User: The target is the polymerase nucleotidyl transferase domain-containing protein from Candidatus Hakubella thermalkaliphila.

Target sequence: MNKLLLERKRKLEEELKRILEILIGEYQPHKIVLFGSLAKETIGEWSDIDLFLIKETPKRYLDRIDEVVHLVHPKVGIDLFVLTPEEIRKALDEEDPYIREILTEGRVLYEKTG

Starting binder: NDDDEFFRKLRRLIGLYIAVFRLADDDEKDEIRERLADFVDRYAPRLSSRERRELERLADDIYQ

This is the structural model for those sequences.
Amino acid sequence: MNKLLLERKRKLEEELKRILEILIGEYQPHKIVLFGSLAKETIGEWSDIDLFLIKETPKRYLDRIDEVVHLVHPKVGIDLFVLTPEEIRKALDEEDPYIREILTEGRVLYEKTG
Amino acid sequence: NDDDEFFRKLRRLIGLYIAVFRLADDDEKDEIRERLADFVDRYAPRLSSRERRELERLADDIYQ
């Protein structure tokens, strides 16, 4: 990995740590899944943080996204998805290949116990 | 290679947007559709004509 990509990786990892501390402490999702190039350690020029959250909430989808973005104020590019446990069950029952891929191949960074 | 990985990333993200669109409340679907269109347009200049058509075909379900 060349020097510029190593610096990009360190920047993304620093930002991820900051975001995780805020999410775990203040948002309290049921699960945080990292996916994409940072999860696979294949950092390239276009690497961003790709996060998939599972959170029990009555909010509409877009309001969840706005809430998280305003809470963490990301300093790097972020691709963020937030679904409820019920929405996950529905997607898996319908055999959605992209939701299944994230849940089987993604790196679980946090899961709430109990 | 980097170009193939970038295209696979975009396919995955579009697939997730489509899943979100199907799951979202009806009163959000137009705005989610617009956000997906904006996402695709942001990366369109970096894609070949073939790649753009494949991503548009993937997203076709939500454009009817």
């Amino acid at each position: 990995m060349n020097k510029l990509l190593l610096e990009r990786k360190r920047k993304l990892e620093e930002e991820l740590k900051r975001i995780l501390e805020i999410l775990i402490g203040e948002y309290q999702p049921h699960k945080i899944v990292l996916f994409g190039s940072l999860a696979k350690e294949t950092i390239g020029e276009w690497s961003d943080i790709d996060l998939f959250l599972i959170k029990e909430t009555p909010k509409r989808y877009l309001d969840r996204i706005d809430e998280v973005v305003h809470l963490v104020h990301p300093k790097v590019g972020i691709d963020l998805f937030v679904l409820t446990p019920e929405e996950i069950r529905k997607a898996l029952d319908e055999e959605d290949p992209y939701i299944r891929e994230i849940l089987t191949e993604g790196r679980v960074l946090y899961e709430k116990t109990g | 290679n980097d170009d193939d990985e970038f295209f696979r990333k975009l396919r995955r993200l579009i697939g997730l947007y489509i899943a979100v669109f199907r799951l979202a409340d009806d009163d959000e679907k137009d705005e989610i559709r617009e956000r997906l269109a904006d996402f695709v347009d942001r990366y369109a200049p970096r894609l070949s004509s073939r790649e753009r058509r494949e991503l548009e075909r993937l997203a076709d379900d939500i454009y009817q």

Advisor: All structures and binding effects here are model predictions, not experimental findings.

User: The first mutant carries E5H, I32F and F39K. Binder I32 rests on target L62, while binder E5 and F39 graze target T42 and D79, respectively. Is affinity left intact?

Advisor: No, predicted affinity drops, so the starting binder remains the reference. F32 adds target Y61 and K39 forms a salt bridge with target D79, but binder K9 loses its hydrogen bond to the target's W46 backbone. No single cause stands out.

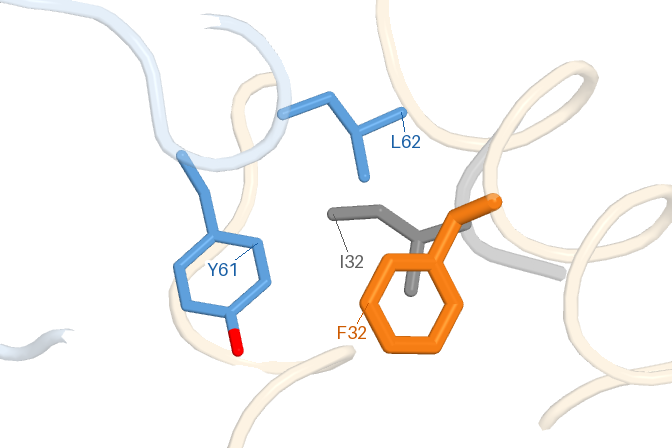
I32F beside target Y61 and L62, with the old side chain gray, the new one orange and target residues blue. Here and below, any dashes link polar atoms that lie close in one sampled model; the description keeps to bonds found in a majority of the models.

User: In helix 1, binder A19 touches target I99 and V20 touches target Y61; in helix 2, E31 meets target L62. How do A19Y, V20I and E31M look?

Advisor: Poor; modelled binding deteriorates. Y19 reaches target L83, A91 and D96, I20 adds target F81 and L83, and M31 keeps the old contact. Binder L23 loses target L83, so the bulkier residues may be displacing a neighbor.

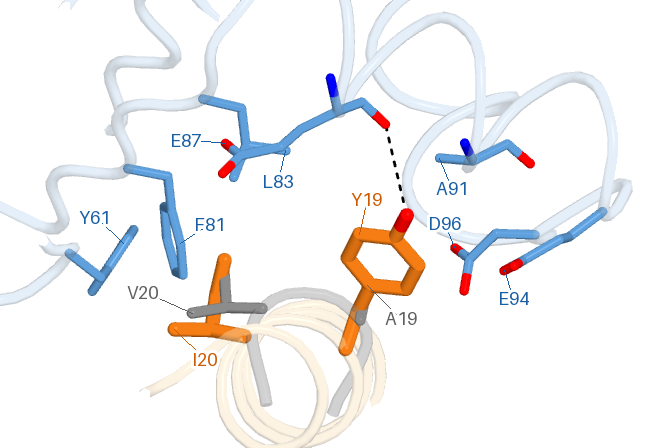
A19Y and V20I among target Y61, F81, L83, A91 and D96.

User: Binder D2 has no steady contact. R12 lies on target F35 and I102, pairing with E101 near K40. Do D2E and R12L improve on the reference?

Advisor: Yes, predicted binding improves, and this becomes the reference. L12 packs against target F35, Y98, E101 and I102, while E2 brushes the target's T42 to G44 loop. Leucine probably suits this largely hydrophobic patch and avoids repulsion from target K40, though its effect isn't isolated.

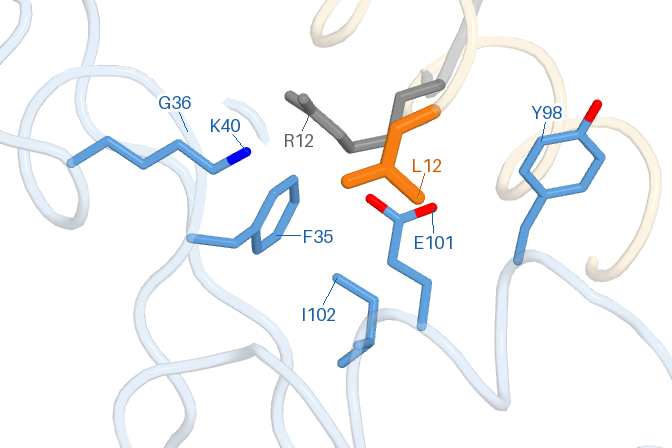
R12L with target F35, K40, Y98, E101 and I102.

User: Binder L23 sits against target L83, E87 and K90, and binder R46 against target W46. What would you expect from L23E and R46Y?

Advisor: Expect weaker binding. Y46 keeps the tryptophan contact. E23 forms a salt bridge with target K90, but leaves L83 and approaches the like-charged E94. An exposed ion pair may be poor compensation for hydrophobic packing.

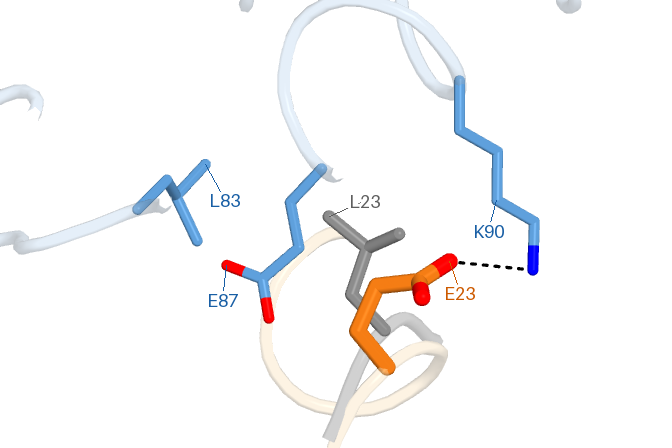
L23E near target L83, E87 and K90.

User: Binder L12 covers the target's F35 patch, Y17 touches target F81, and E28 hydrogen-bonds to the backbone of target Y61 and L62. Do L12I, Y17D and E28R help or harm?

Advisor: They harm predicted binding badly. I12 loses target Y98 and I102, and D17 hardly reaches target F81. R28 pairs with target D63 but gives up the backbone hydrogen bonds, which arginine's side chain cannot accept. Any of these losses could matter.

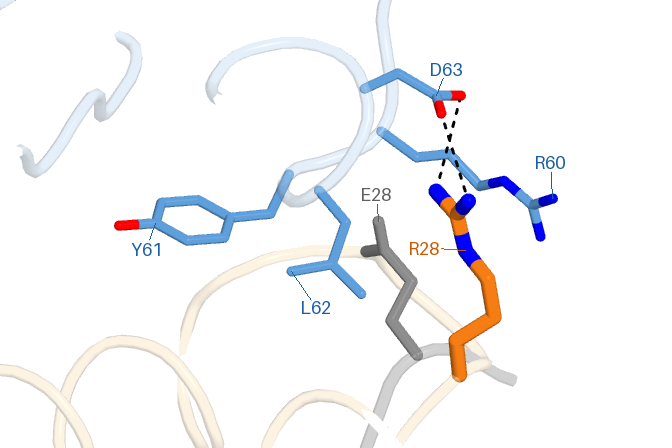
E28R beside target R60, Y61, L62 and D63.

User: Binder L13 contacts target F35, D79 and F81, and binder R46 lies on target W46. Does a mutant with L13V and R46K at least match the reference?

Advisor: Yes, it is predicted to surpass it, and both mutations carry forward. The new residues keep the same partners, while binder K9 gains a salt bridge with target D79. Perhaps the smaller valine leaves room for that pairing.

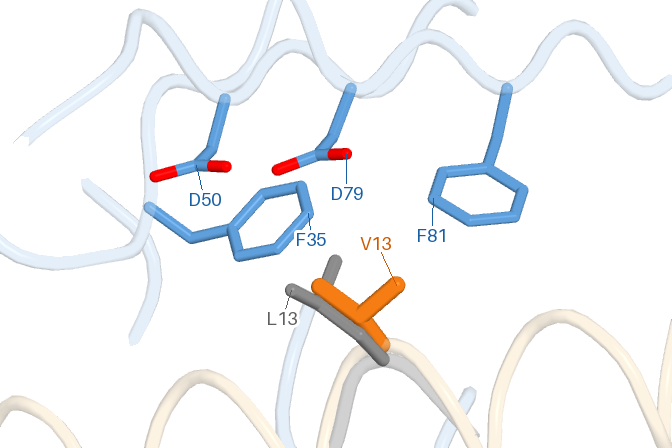
L13V with target F35, D50, D79 and F81.

User: Binder L12 packs on target F35, Y98, E101 and I102, I32 meets target L62, and Y43 hydrogen-bonds to target D48. Does affinity survive L12V, I32R and Y43M?

Advisor: No, computed affinity falls sharply. V12 barely reaches its patch, and binder V13 loses target F35 and F81. R32 pairs with target E87 but nears R64, and M43 makes no steady contact. Loosened packing along helix 1 is a plausible contributor.

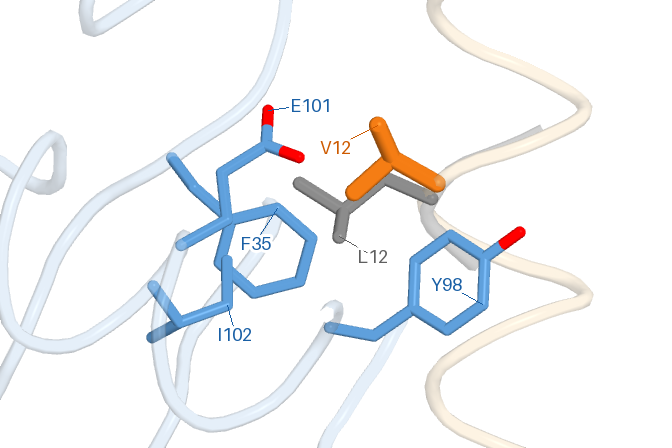
L12V facing target F35, Y98, E101 and I102.

User: Binder L16 nestles among target F35, F52, F81, Y98 and I102, while F39 skims target D79. How do L16A and F39L look?

Advisor: Unfavorable, with weaker predicted binding. L39 is as marginal as the phenylalanine, but A16 retains only target F81. Alanine likely leaves this aromatic pocket underfilled.

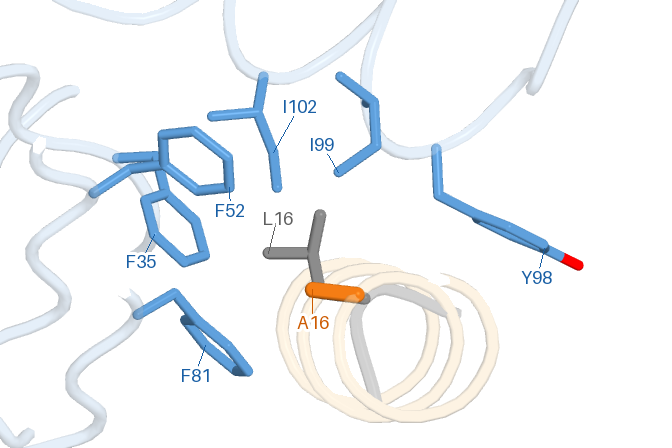
L16A amid target F35, F52, F81, Y98 and I102.

User: Binder E5 touches target T42, and V20 touches target Y61. Is binding improved with E5T and V20F?

Advisor: No, it declines steeply in the predictions. T5 hydrogen-bonds to target T42, and F20 spreads across target Y61, F81 and L83. Meanwhile, binder A19, L23 and D27 lose target I99, L83 and R60, respectively, suggesting that the ring forces its surroundings to shift.

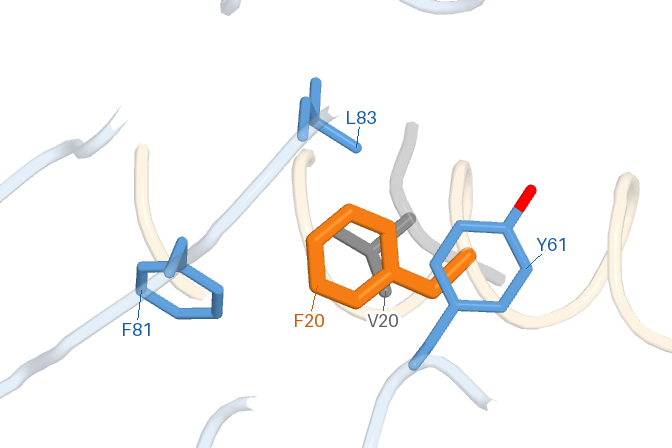
V20F against target Y61, F81 and L83.

User: Binder D3 has no steady partner, loop residue D25 pairs with target R60, and Y43 hydrogen-bonds to target D48. What should I expect from D3R, D25E and Y43N?

Advisor: Expect stronger binding, making this the new reference. E25 rests against target R60 without the salt bridge, and neither R3 nor N43 steadily touches the target. The contacts don't explain the gain.

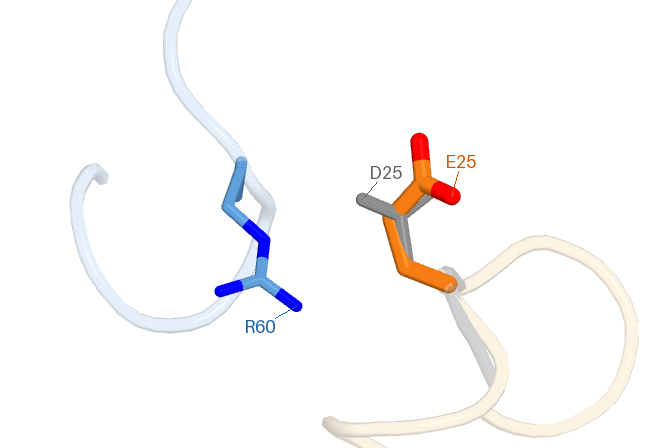
D25E next to target R60.

User: Binder L16 fills the aromatic pocket, and I32 now only grazes target Y61 and L62. Plainly, do L16A and I32L help or harm?

Advisor: They harm modelled binding. L32 settles more closely on both partners, but A16 again keeps only target F81. Seeing this with a different companion mutation strengthens the inference that the pocket needs leucine's bulk.

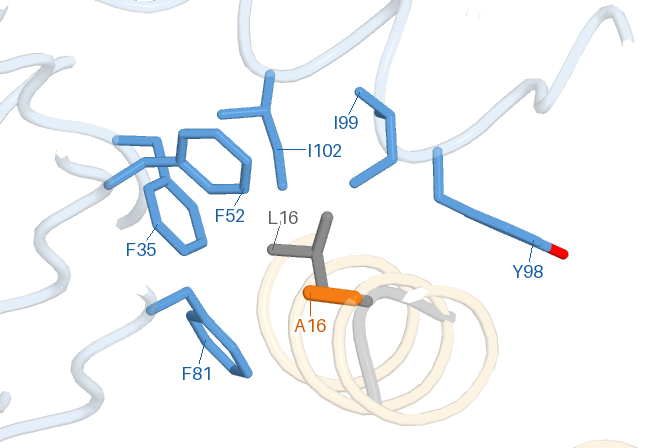
L16A with target F35, F52, F81, Y98 and I102.

User: Binder R11 brushes target Y98. E28 lies along target R60 to L62, bonding to the backbone. Does a mutant with R11Q and E28D meet the reference's standard?

Advisor: Yes, predicted binding roughly matches it, though the reference stays. Q11 remains peripheral. D28 keeps the backbone hydrogen bonds and pairs with target R60, while binder D27 loses that pairing. Either carboxylate seems to serve at position 28.

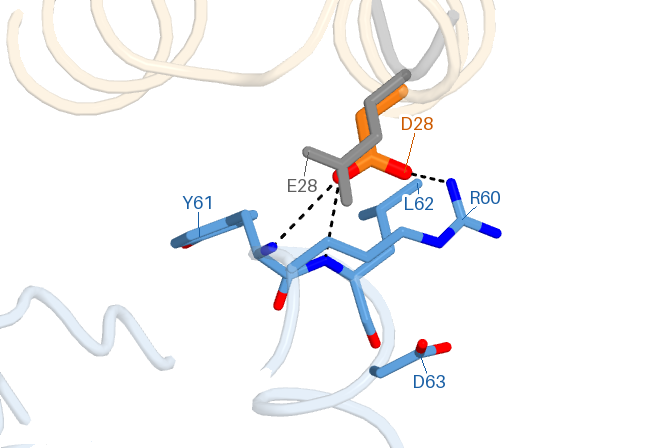
E28D alongside target R60, Y61 and L62.

User: Binder Y17 contacts target F81, and binder K46 contacts target W46. Do Y17W and K46V leave affinity intact?

Advisor: No, predicted affinity drops. W17 finds no partner beyond target F81, and V46 loses steady contact. Valine is probably too short to reach the target's tryptophan, although W17 could also contribute.

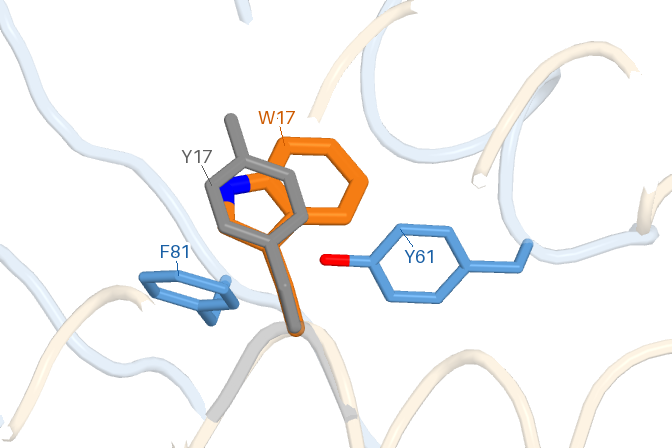
Y17W near target Y61 and F81.

User: Binder K9 touches target G36 and forms salt bridges with D50 and D79, while E28 holds the target's Y61 and L62 backbone. How do K9R and E28D look?

Advisor: Poor; computed binding worsens. D28 keeps those backbone bonds, and R9 adds a salt bridge with target D48 but no longer packs against D50. Since E28D appeared tolerated earlier, suspicion falls on arginine, whose broad tip may fit less well.

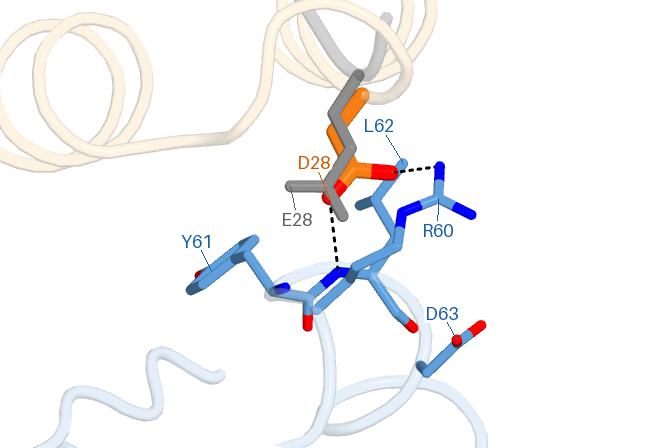
E28D with target R60, Y61 and L62.

User: Binder K9 pairs with target D50 and D79, E25 leans on target R60, and F39 skims target D79. Do K9Q, E25F and F39L improve binding?

Advisor: No, predicted binding is far weaker. F25 and L39 keep similar contacts. Q9 hydrogen-bonds to the target's G36 backbone but cannot form the salt bridges. Losing the positive charge beside these aspartates is the likeliest cause.

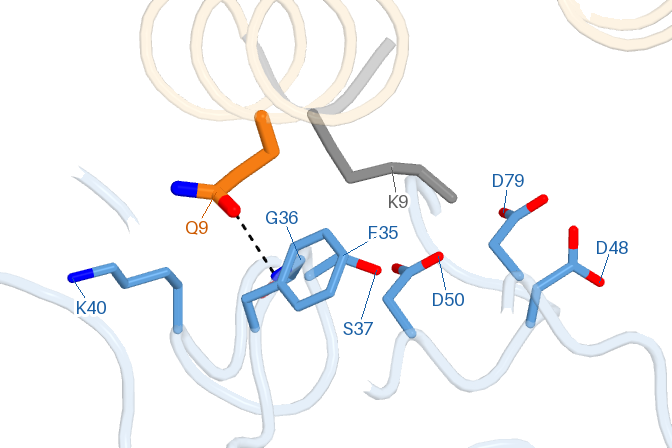
K9Q near target G36, K40, D50 and D79.

User: Binder K9 sits by those target aspartates, A19 by target I99, and K46 by target W46. What would you expect from K9R, A19F and K46R?

Advisor: Weaker binding is expected. R9 keeps the salt bridges, R46 keeps the tryptophan, and F19 adds target L83, A91 and D96. However, binder V13 loses target F35 and D79, and binder L23 loses target L83, as it did with Y19. The larger side chains may unsettle existing packing.

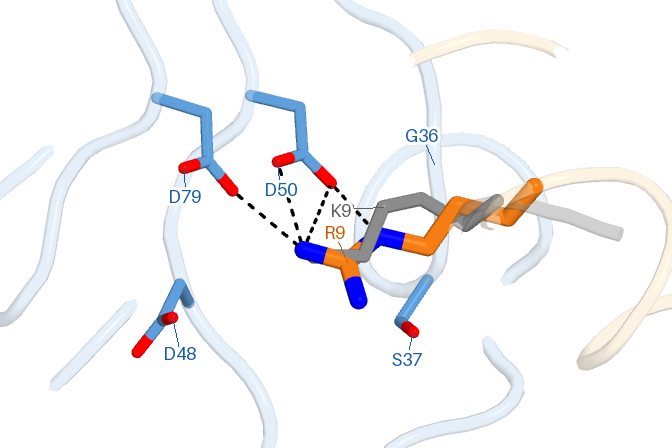
K9R with target G36, D50 and D79.

User: Binder F6 rests on target W46, G15 barely meets target Y98, and L16 occupies the aromatic pocket. Do F6Q, G15I and L16E help or harm?

Advisor: They do heavy harm to predicted binding. I15 packs against target Y98, but Q6 leaves target W46, E16 keeps only target F52 and F81, and binder L12 and V13 both lose target F35. Placing a charge in a hydrophobic pocket is probably costly.

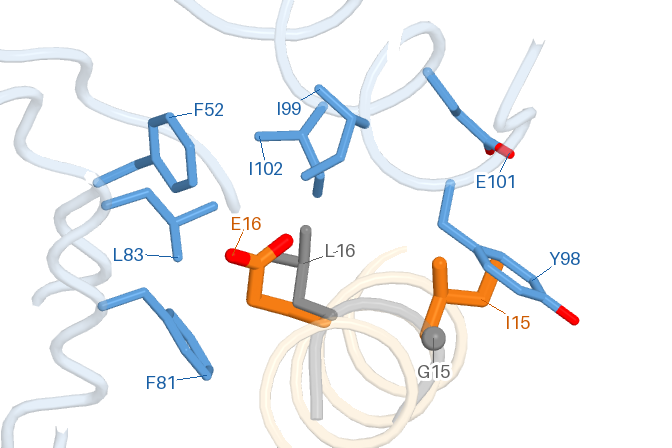
L16E and G15I among target F52, F81, Y98 and I102.

User: Binder V20 packs on target Y61, and I32 lightly touches target Y61 and L62. Is a mutant with V20S and I32V at least as good as the reference?

Advisor: No, its predicted binding falls short. S20 hydrogen-bonds to target Y61 and V32 contacts target L62, but binder A19 loses target I99 and binder E28 packs less on target Y61. Serine may support this region less well than nonpolar valine.

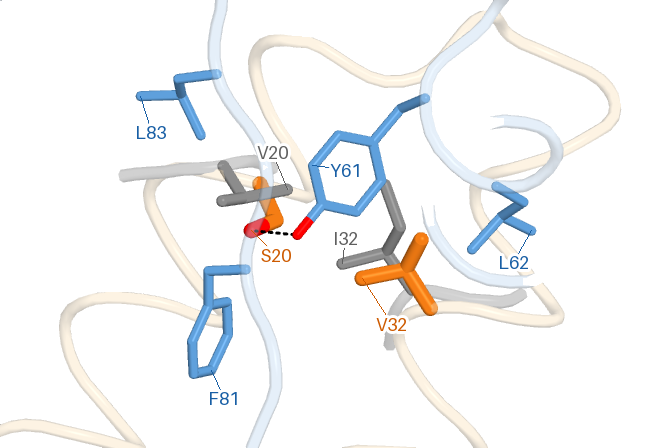
V20S and I32V near target Y61, L62, F81 and L83.

User: Which design is best overall?

Advisor: The reference carrying D2E, D3R, R12L, L13V, D25E, Y43N and R46K. It is predicted to bind far better than the start, with a confidently modelled interface.

Final binder: NERDEFFRKLRLVIGLYIAVFRLAEDDEKDEIRERLADFVDRNAPKLSSRERRELERLADDIYQ

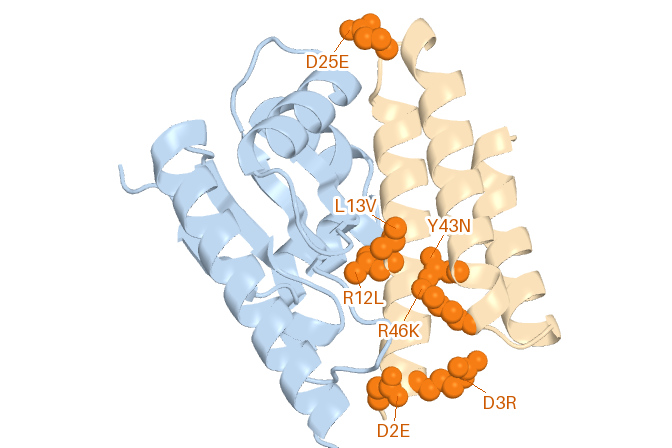
The final complex, with the target pale blue, the binder pale orange and side chains that differ from the start as orange spheres.

User: What does this target want from a binder?

Advisor: The predictions favor a hydrophobic face on helix 1, with binder L12, V13 and L16 covering the target's patch around F35, F81, Y98 and I102. Further along, they favor small A19, compact V20 against target Y61, and L23 against target L83.

Around that core, they favor binder K9 for target D50 and D79, an acid at binder position 28 for the target's Y61 and L62 backbone, and binder F6 and K46 against target W46.

They disfavor shrinking binder positions 12 or 16, acids at 16 or 23, rings at 19 or 20, and replacing K9 or reversing the charge at 28. These are inferences, since every mutant combines mutations, but added contacts often accompany weaker predicted binding when existing packing is lost.